Antibody recognition of a Variovorax CdiI immunity protein

An arginine stands on a largely acidic helix of the target, a CdiI immunity protein domain-containing protein from Variovorax. Around it, carboxylates mingle with alanine, valine and leucine, so the binder, an antibody Fv, meets charged and nonpolar surface side by side.

Target sequence: MKRYELIENLTEVYFGQDYDYFGETGAEIMAEYRKACTPAELEALRVEIVDFMRSHPDLETDFPRRFERPAQPEDFGSTIREFLESVLAALK

Starting Fv: VH: EVQLVESGAEVKKPGSSVKVSCKASGYILNELGSHWVRQAPGQGLEWMGGIGRVLDTTYYAQKFQGRVTITADESTSTAYMELSSLRSEDTAVYYCARILLIDGFFSAVWGQGTTVTVSS VL: QSALTQPASVSGSLGQSVTISCTGTSSDVGGYLGVSWYQQHPGKAPNLMIYEDERASGVSNRFSGSKSGNTASLTISGLQAEDEADYYCSSLTDDLKWVFGGGTKLTVL

Predicted complex (target, then binder):
Amino acid sequence: MKRYELIENLTEVYFGQDYDYFGETGAEIMAEYRKACTPAELEALRVEIVDFMRSHPDLETDFPRRFERPAQPEDFGSTIREFLESVLAALK
Amino acid sequence: EVQLVESGAEVKKPGSSVKVSCKASGYILNELGSHWVRQAPGQGLEWMGGIGRVLDTTYYAQKFQGRVTITADESTSTAYMELSSLRSEDTAVYYCARILLIDGFFSAVWGQGTTVTVSS
Amino acid sequence: QSALTQPASVSGSLGQSVTISCTGTSSDVGGYLGVSWYQQHPGKAPNLMIYEDERASGVSNRFSGSKSGNTASLTISGLQAEDEADYYCSSLTDDLKWVFGGGTKLTVL
């Protein structure tokens, strides 16, 4: 029910087909994301990502089974691992 | 299986300060934040404040604003709470707690409690 | 004020059921992180029983949680003597403040 809902929203809305609406870079998109979220949601997103990565060692296989594959601006790499690590870095 | 160990009991004089530590048994990746909750004899649980991991923001209950300072040292997995200008009404058990996400389930792990006695 | 409202006491006979209510706001009980229930026996730290409608590991299925709007309920069925304790609801608000109810003393008759 609440399981990974923030990751789902992040990939579908902010890094979806129209991601350039929020910014040209992953960092700019994450800046818009931070403006839209409550402190509780930001803390929870970090924890969802950490939990998913720990529970799913084969990210390249398991992530696309659960979520839409994110559009990845150049600064957020080309793999799911690079994407998730870049999001975590931007949340700090 | 994460355990929180608090520093030992303290006896303090009015007007002094106390600093309680709370060390986690290991590195915690899935922590939402570190919080402090006290309980005076025969009373309910009273949140004092906490510190989040993402925003590096400290949150204090209004009652304690100006008297409490909460800090964390990530390298040692230790959180601290310092309460100043102690009064006899501050006699209580002080718990640290960490709120975690485990398999989509928000959980809290509590320390054993630190008894602080403020004797006049 | 962010305090959650609980009854001060509730009682029930062995084998019966009791329900403890917890009323808050859309920013806590009704918010994203929702509500948790803790059991506290004298001299011990609180012990997590329920998050929303999910039991913590090792908690008897006699304990259940539910929520409607900004009011949460803890139901304990098949009351046993060891259920006599203090029960607290709590919520981590949208602003990461941890709020507690005043606590409910359960007496098993």

H: and L: mark the binder's heavy and light chains, and unprefixed residues belong to the target; numbering is sequential along each chain. At the start, CDR-H1 and CDR-H2 surround that arginine, R46, and nearby E43, while CDR-H3 covers V47 and E48 and the light chain meets L6 and T38 to A40.

All structures and outcomes here come from computation, not from experiment. Each mutant is made from, and compared with, the incumbent, the best design so far.

1. What H:V54H does, in the prediction, is leave binding about as it was. This CDR-H2 valine nestles among L42, E43, R46 and L91, with a backbone hydrogen bond to E43, whereas histidine keeps only the R46 contact. The contacts do not explain why the loss is tolerated. The incumbent stays.

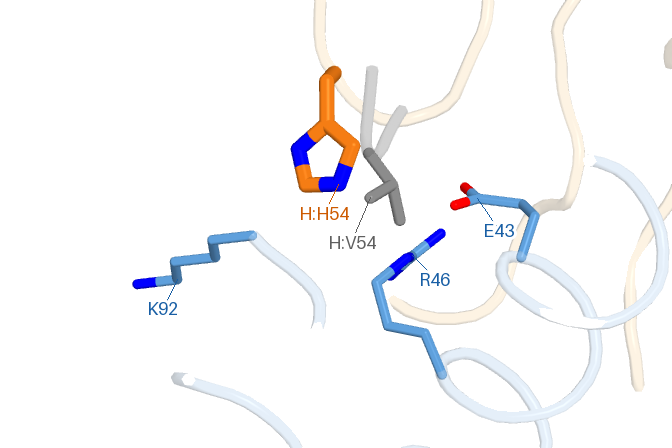
H:V54H near E43, R46 and K92, with the old binder laid onto the new pose, the old side chain gray, the new one orange and target residues blue. Dashes in these pictures mark polar contacts in a single prediction; a bond that most other predictions lack is treated as absent in the text.

2. H:Y59E/H:L101I/L:L96N is predicted to bind far more loosely than the incumbent. The mutant cannot be placed reliably on the target. In the incumbent, H:L101 lies against V47 and E48, L:L96 covers P39, A40 and E43, and H:Y59 grazes P39. Added charge near an acidic helix or disturbed packing could be responsible.

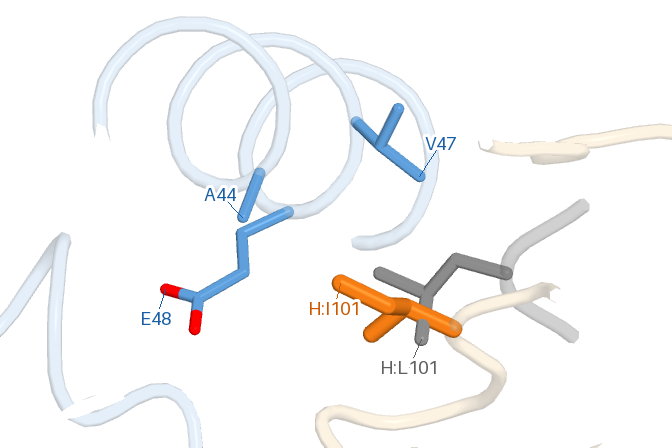
H:L101I beside A44, V47 and E48.

3. With H:Y27M/H:I99L/L:Y32I, modelled binding goes up, and this mutant becomes the incumbent. In CDR-L1, tyrosine touches L6 and hydrogen-bonds to E48. Isoleucine gives up that bond, packs against L6 and E41, and pairs its backbone with that of M1, which H:L101 now also touches. Neither changed heavy-chain position holds a lasting target contact, so L:Y32I is the likeliest contributor, though it is not tested alone.

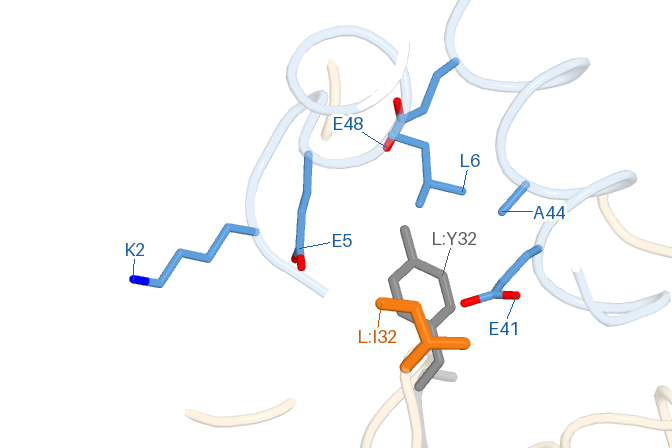
L:Y32I among L6, E41, A44 and E48.

4. The predicted affinity conferred by H:L32N trails the incumbent's by a wide margin. This CDR-H1 leucine rests on E43, A44 and V47, and with asparagine no dependable complex emerges. Since the two side chains are similar in size, the likely problem is burying a polar amide against nonpolar surface.

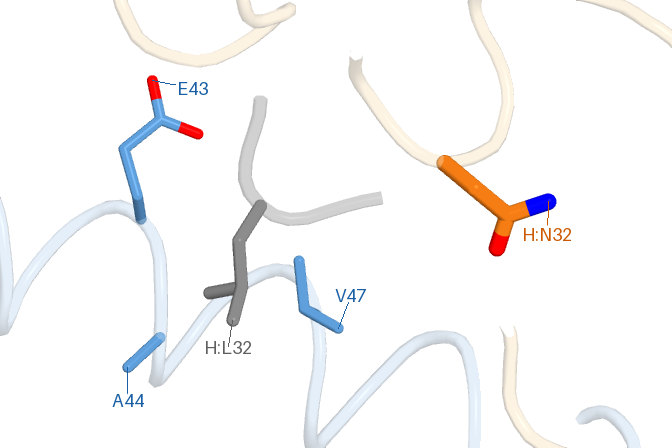
H:L32N laid onto the earlier pose, with E43, A44 and V47.

5. What H:E31D does is boost predicted binding, and the change is carried forward. Both acids make a backbone hydrogen bond to R46 from CDR-H1, but aspartate adds a salt bridge, perhaps because its shorter side chain places the carboxylate better. Elsewhere, H:L55 gains contact with R34 and H:Y59 with P39, while L:I32 loses its bond to M1.

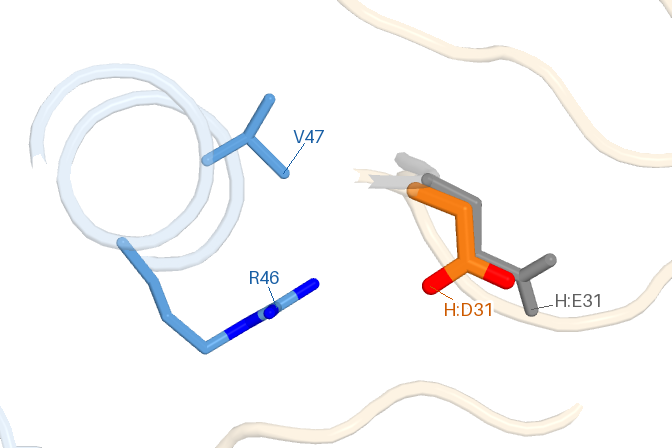
H:E31D beside R46 and V47.

6. H:L32Y/H:R53K/H:G104N is expected to be much looser than the incumbent. Tyrosine still covers E43 and V47, and lysine preserves the arginine's bond to E43 and packing on R46. The clearest loss is in CDR-H3, where H:G104 makes backbone hydrogen bonds to Y4 and D51 but asparagine only brushes M1 and K2. Glycine may permit a loop shape that larger residues resist, although any of these changes could contribute.

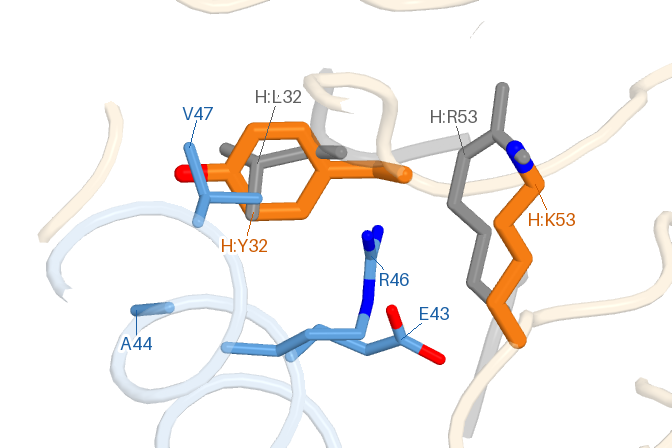
H:L32Y and H:R53K with E43, A44, R46 and V47.

7. With H:N30Y, computed binding goes down. The CDR-H1 asparagine merely skims V47, V50 and R54, while tyrosine settles against V47 and D51. However, H:L101 trades E48 for A44, H:D103 loses its backbone bond to D51, and H:L55 leaves R34. The ring seems to gain its contacts at the expense of other loops.

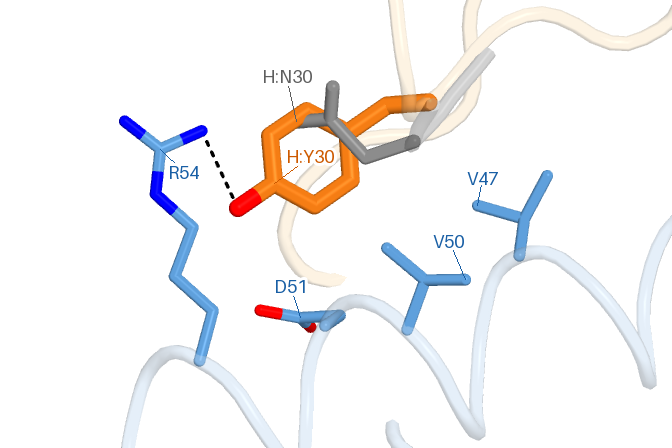
H:N30Y near V47, V50, D51 and R54.

8. The modelled affinity of H:D31Y/L:L33H/L:D94F falls far short of the incumbent's. No trustworthy pose is available, so only the old contacts offer clues. H:D31 forms the salt bridge to R46, L:D94 sits against T38 and bonds to the A40 backbone, and L:L33 hardly reaches M1. Replacing both small acids with aromatic rings removes a charge pair and may crowd the site.

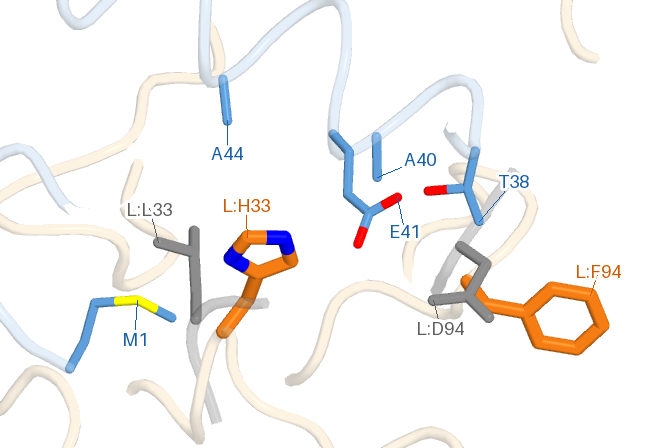
L:D94F and L:L33H laid onto the earlier pose, with M1, T38, A40 and E41.

9. What L:L96A does is strengthen predicted binding, making this mutant the incumbent. The CDR-L3 leucine spans P39, A40 and E43, whereas alanine touches only P39. H:Y59 now shifts from P39 to pack against and hydrogen-bond with E43, and H:L55 gains L91. Trimming the light chain apparently makes room for a polar partner from the heavy chain to reach the glutamate.

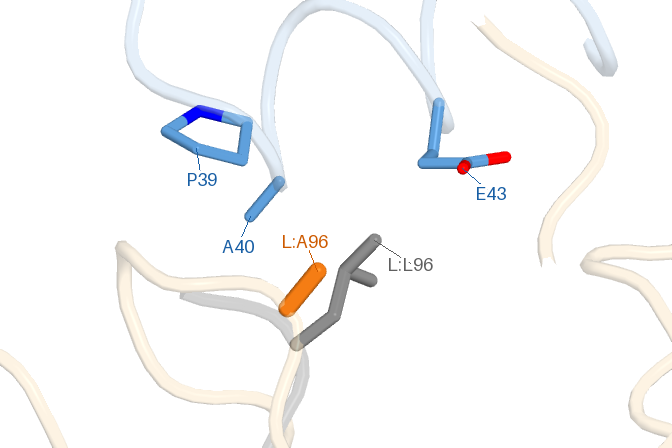
L:L96A beside P39, A40 and E43.

10. L:I32N comes out far looser than the incumbent in the prediction. Isoleucine fits among M1, L6, A40 and E41, but asparagine holds no persistent contact there. This patch, where the target's N-terminus meets the helix, appears to need a nonpolar side chain.

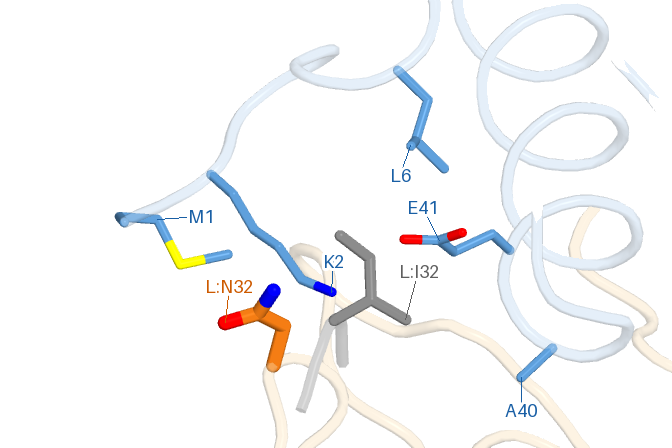
L:I32N with M1, L6, A40 and E41.

11. With H:L29H/H:N30R/H:L32V, predicted binding drops steeply. All the changed CDR-H1 positions disengage, ending the backbone bond from H:L29 to R46 and the packing of H:L32 on E43 and V47. Valine may be too short to replace leucine, but its effect cannot be separated from those of its neighbours.

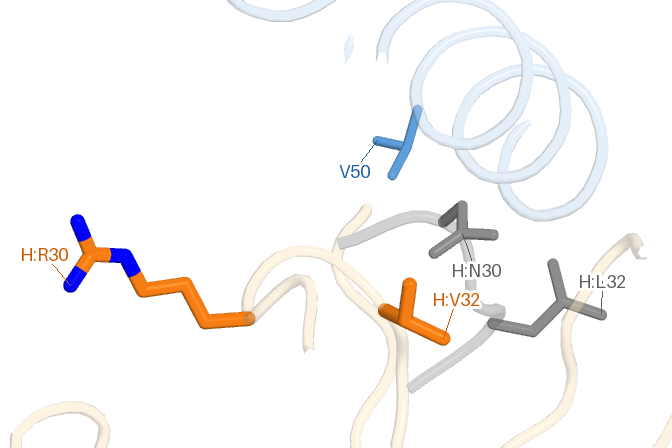
H:L32V and H:N30R with V50, the old binder laid onto the new pose.

12. The computed affinity conferred by H:R53T/H:V54A/L:D94E lies far below the incumbent's. Both shortened CDR-H2 residues lose their backbone bonds to E43; threonine scarcely reaches R46, and alanine no longer meets L42. In CDR-L3, glutamate bonds to T38 in place of A40. H:L29 and H:D31 also lose their bonds to R46, suggesting that the disturbance spreads between loops.

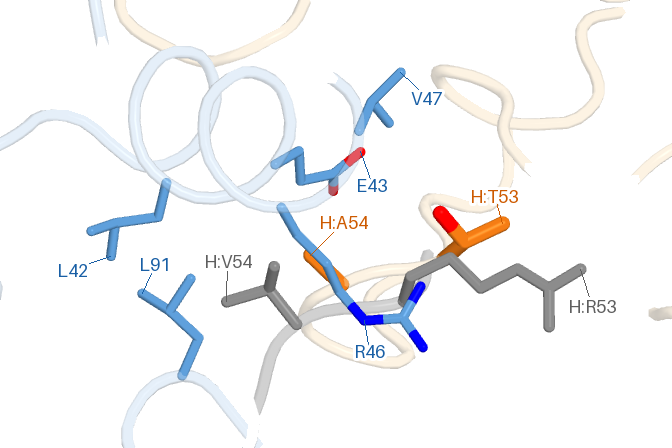
H:V54A and H:R53T among L42, E43, R46, V47 and L91.

13. What H:G52Y/H:D103Y/L:L92R does is sharply reduce expected binding. The mutant's placement is uncertain. In the incumbent, H:G52 lies just within reach of E43, H:D103 pairs with R54, and L:L92 rests on A40. Every replacement is bulkier, so crowding is plausible, but no single change can be blamed.

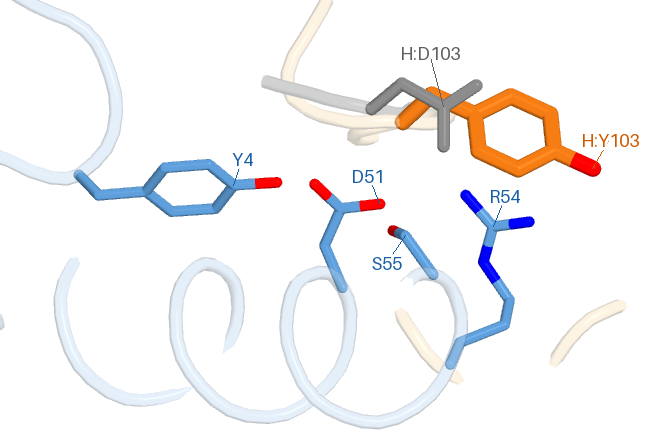
H:D103Y laid onto the earlier pose, with Y4, D51, R54 and S55.

14. H:L29M/H:R53V/L:L92Y is modelled as much looser than the incumbent. Methionine touches R54 but lacks the leucine's backbone bond to R46. Valine still contacts E43 and R46, and tyrosine still meets A40. Meanwhile H:L55 parts from L91 and H:Y59 stops packing against E43, so the cost may lie partly in a shifted CDR-H2.

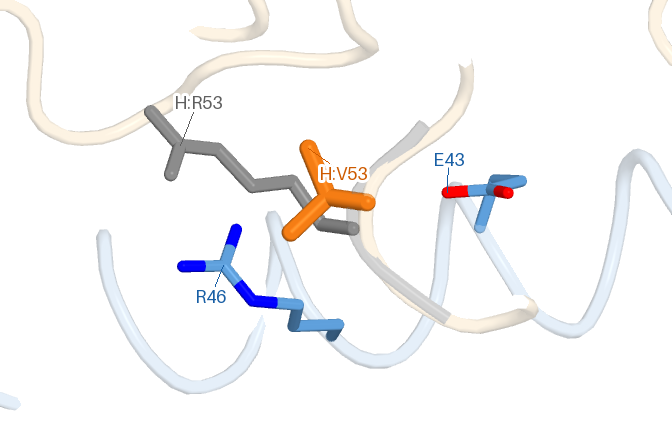
H:R53V beside E43 and R46.

15. With H:L101I/L:I32T/L:L92Q, predicted binding goes far down. No convincing complex is obtained. The replaced residues all provide packing: H:L101 on V47, E48 and D51, L:I32 around M1 and L6, and L:L92 on A40. A polar residue replacing L:I32 recalls mutant 10, while H:L101I again appears only alongside other changes.

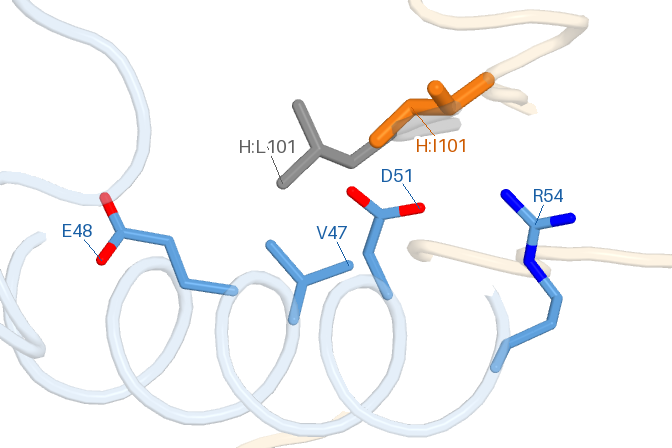
H:L101I laid onto the earlier pose, with V47, E48, D51 and R54.

16. The predicted affinity conferred by H:R53S trails the incumbent's badly. Serine removes a positive charge close to R46 and adds a hydrogen bond to E43, both seemingly helpful. Yet the packing against R46 disappears, as does that of H:L55 on L91 and H:Y59 on E43. Arginine may seat the whole loop well enough to outweigh the repulsion. Touching R46 is no guarantee, since lysine and valine do so in mutants 6 and 14.

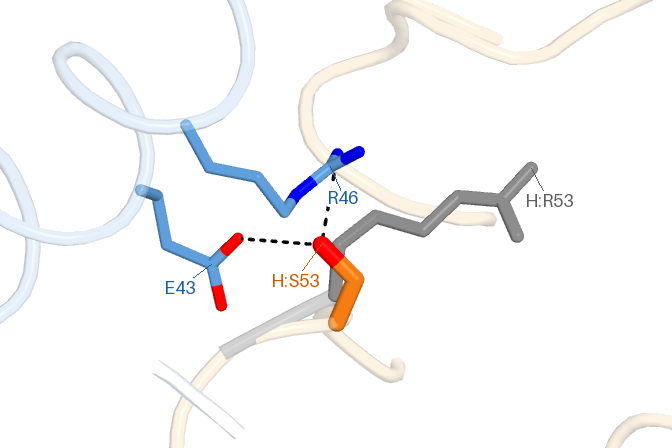
H:R53S beside E43 and R46.

17. What H:G104D/L:I32A/L:E52R does is greatly weaken modelled binding. The mutant has no well-defined pose. Aspartate would put a negative charge near D51, where glycine makes a backbone bond, and alanine would underfill the patch at M1 and L6. L:E52, in CDR-L2, has no stable contact to lose. The individual effects remain unresolved.

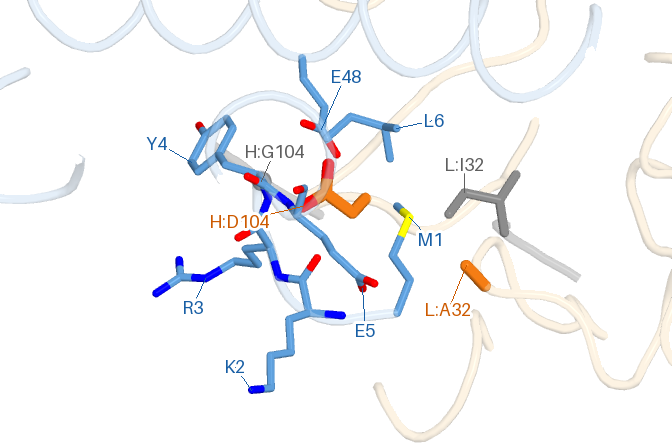
H:G104D and L:I32A laid onto the earlier pose, with M1, R3, Y4, L6 and E48.

18. H:D103E is predicted to be about indistinguishable from the incumbent, which is retained. The longer CDR-H3 acid keeps the backbone bond to D51 but loses both the salt bridge to R54 and the close approach to D51's like charge. These effects may offset each other, and L:E54 also gains a salt bridge to R3.

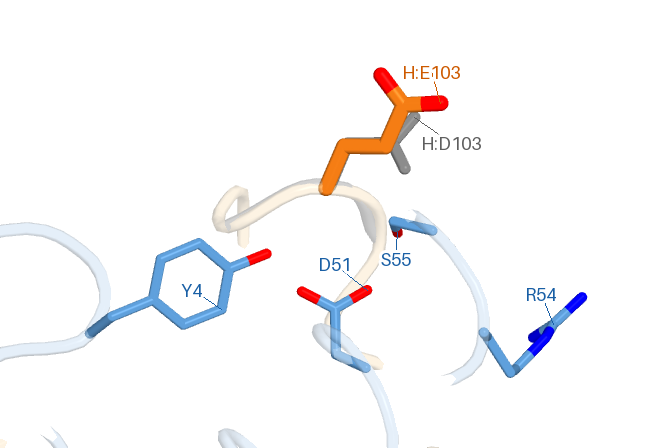
H:D103E near Y4, D51, R54 and S55.

The best design is mutant 9, which carries H:Y27M/H:E31D/H:I99L/L:Y32I/L:L96A. It is predicted to bind far better than the starting Fv, and its interface is modelled with confidence.

Final Fv: VH: EVQLVESGAEVKKPGSSVKVSCKASGMILNDLGSHWVRQAPGQGLEWMGGIGRVLDTTYYAQKFQGRVTITADESTSTAYMELSSLRSEDTAVYYCARLLLIDGFFSAVWGQGTTVTVSS VL: QSALTQPASVSGSLGQSVTISCTGTSSDVGGILGVSWYQQHPGKAPNLMIYEDERASGVSNRFSGSKSGNTASLTISGLQAEDEADYYCSSLTDDAKWVFGGGTKLTVL

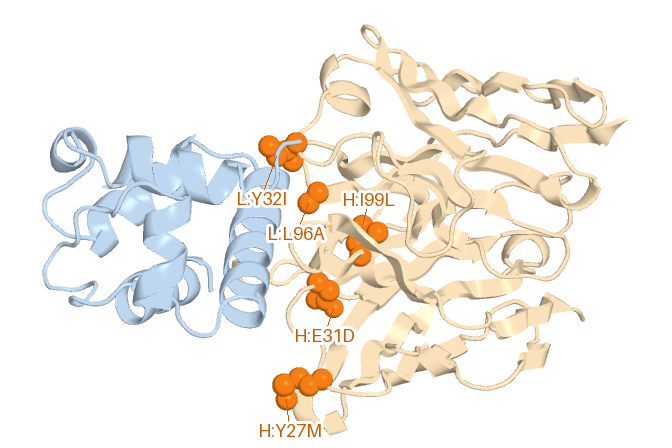
The final complex, with the target pale blue, the binder pale orange and side chains that differ from the start as orange spheres.

The predictions favor a binder that encloses E43 and R46 with backbone hydrogen bonds and close packing. They prefer nonpolar H:L32 over V47, the long side chain of H:R53 against R46, and the short acid H:D31, although its salt bridge is absent from the final model. On the light chain, they favor aliphatic L:I32 against M1 and L6, and small L:A96, which appears to let H:Y59 reach E43. H:L101, H:G104, L:L92 and L:D94 also carry the interface, but the case for keeping them rests on combined changes. Histidine is tolerated in place of H:V54, as is glutamate in place of H:D103.

The predictions disfavor polar replacements for H:L32 and L:I32, a bulky ring in place of H:N30, and cutting H:R53 back to serine to relieve its apparent repulsion. On this target, a new local contact is unlikely to help if it unseats the neighbouring loops.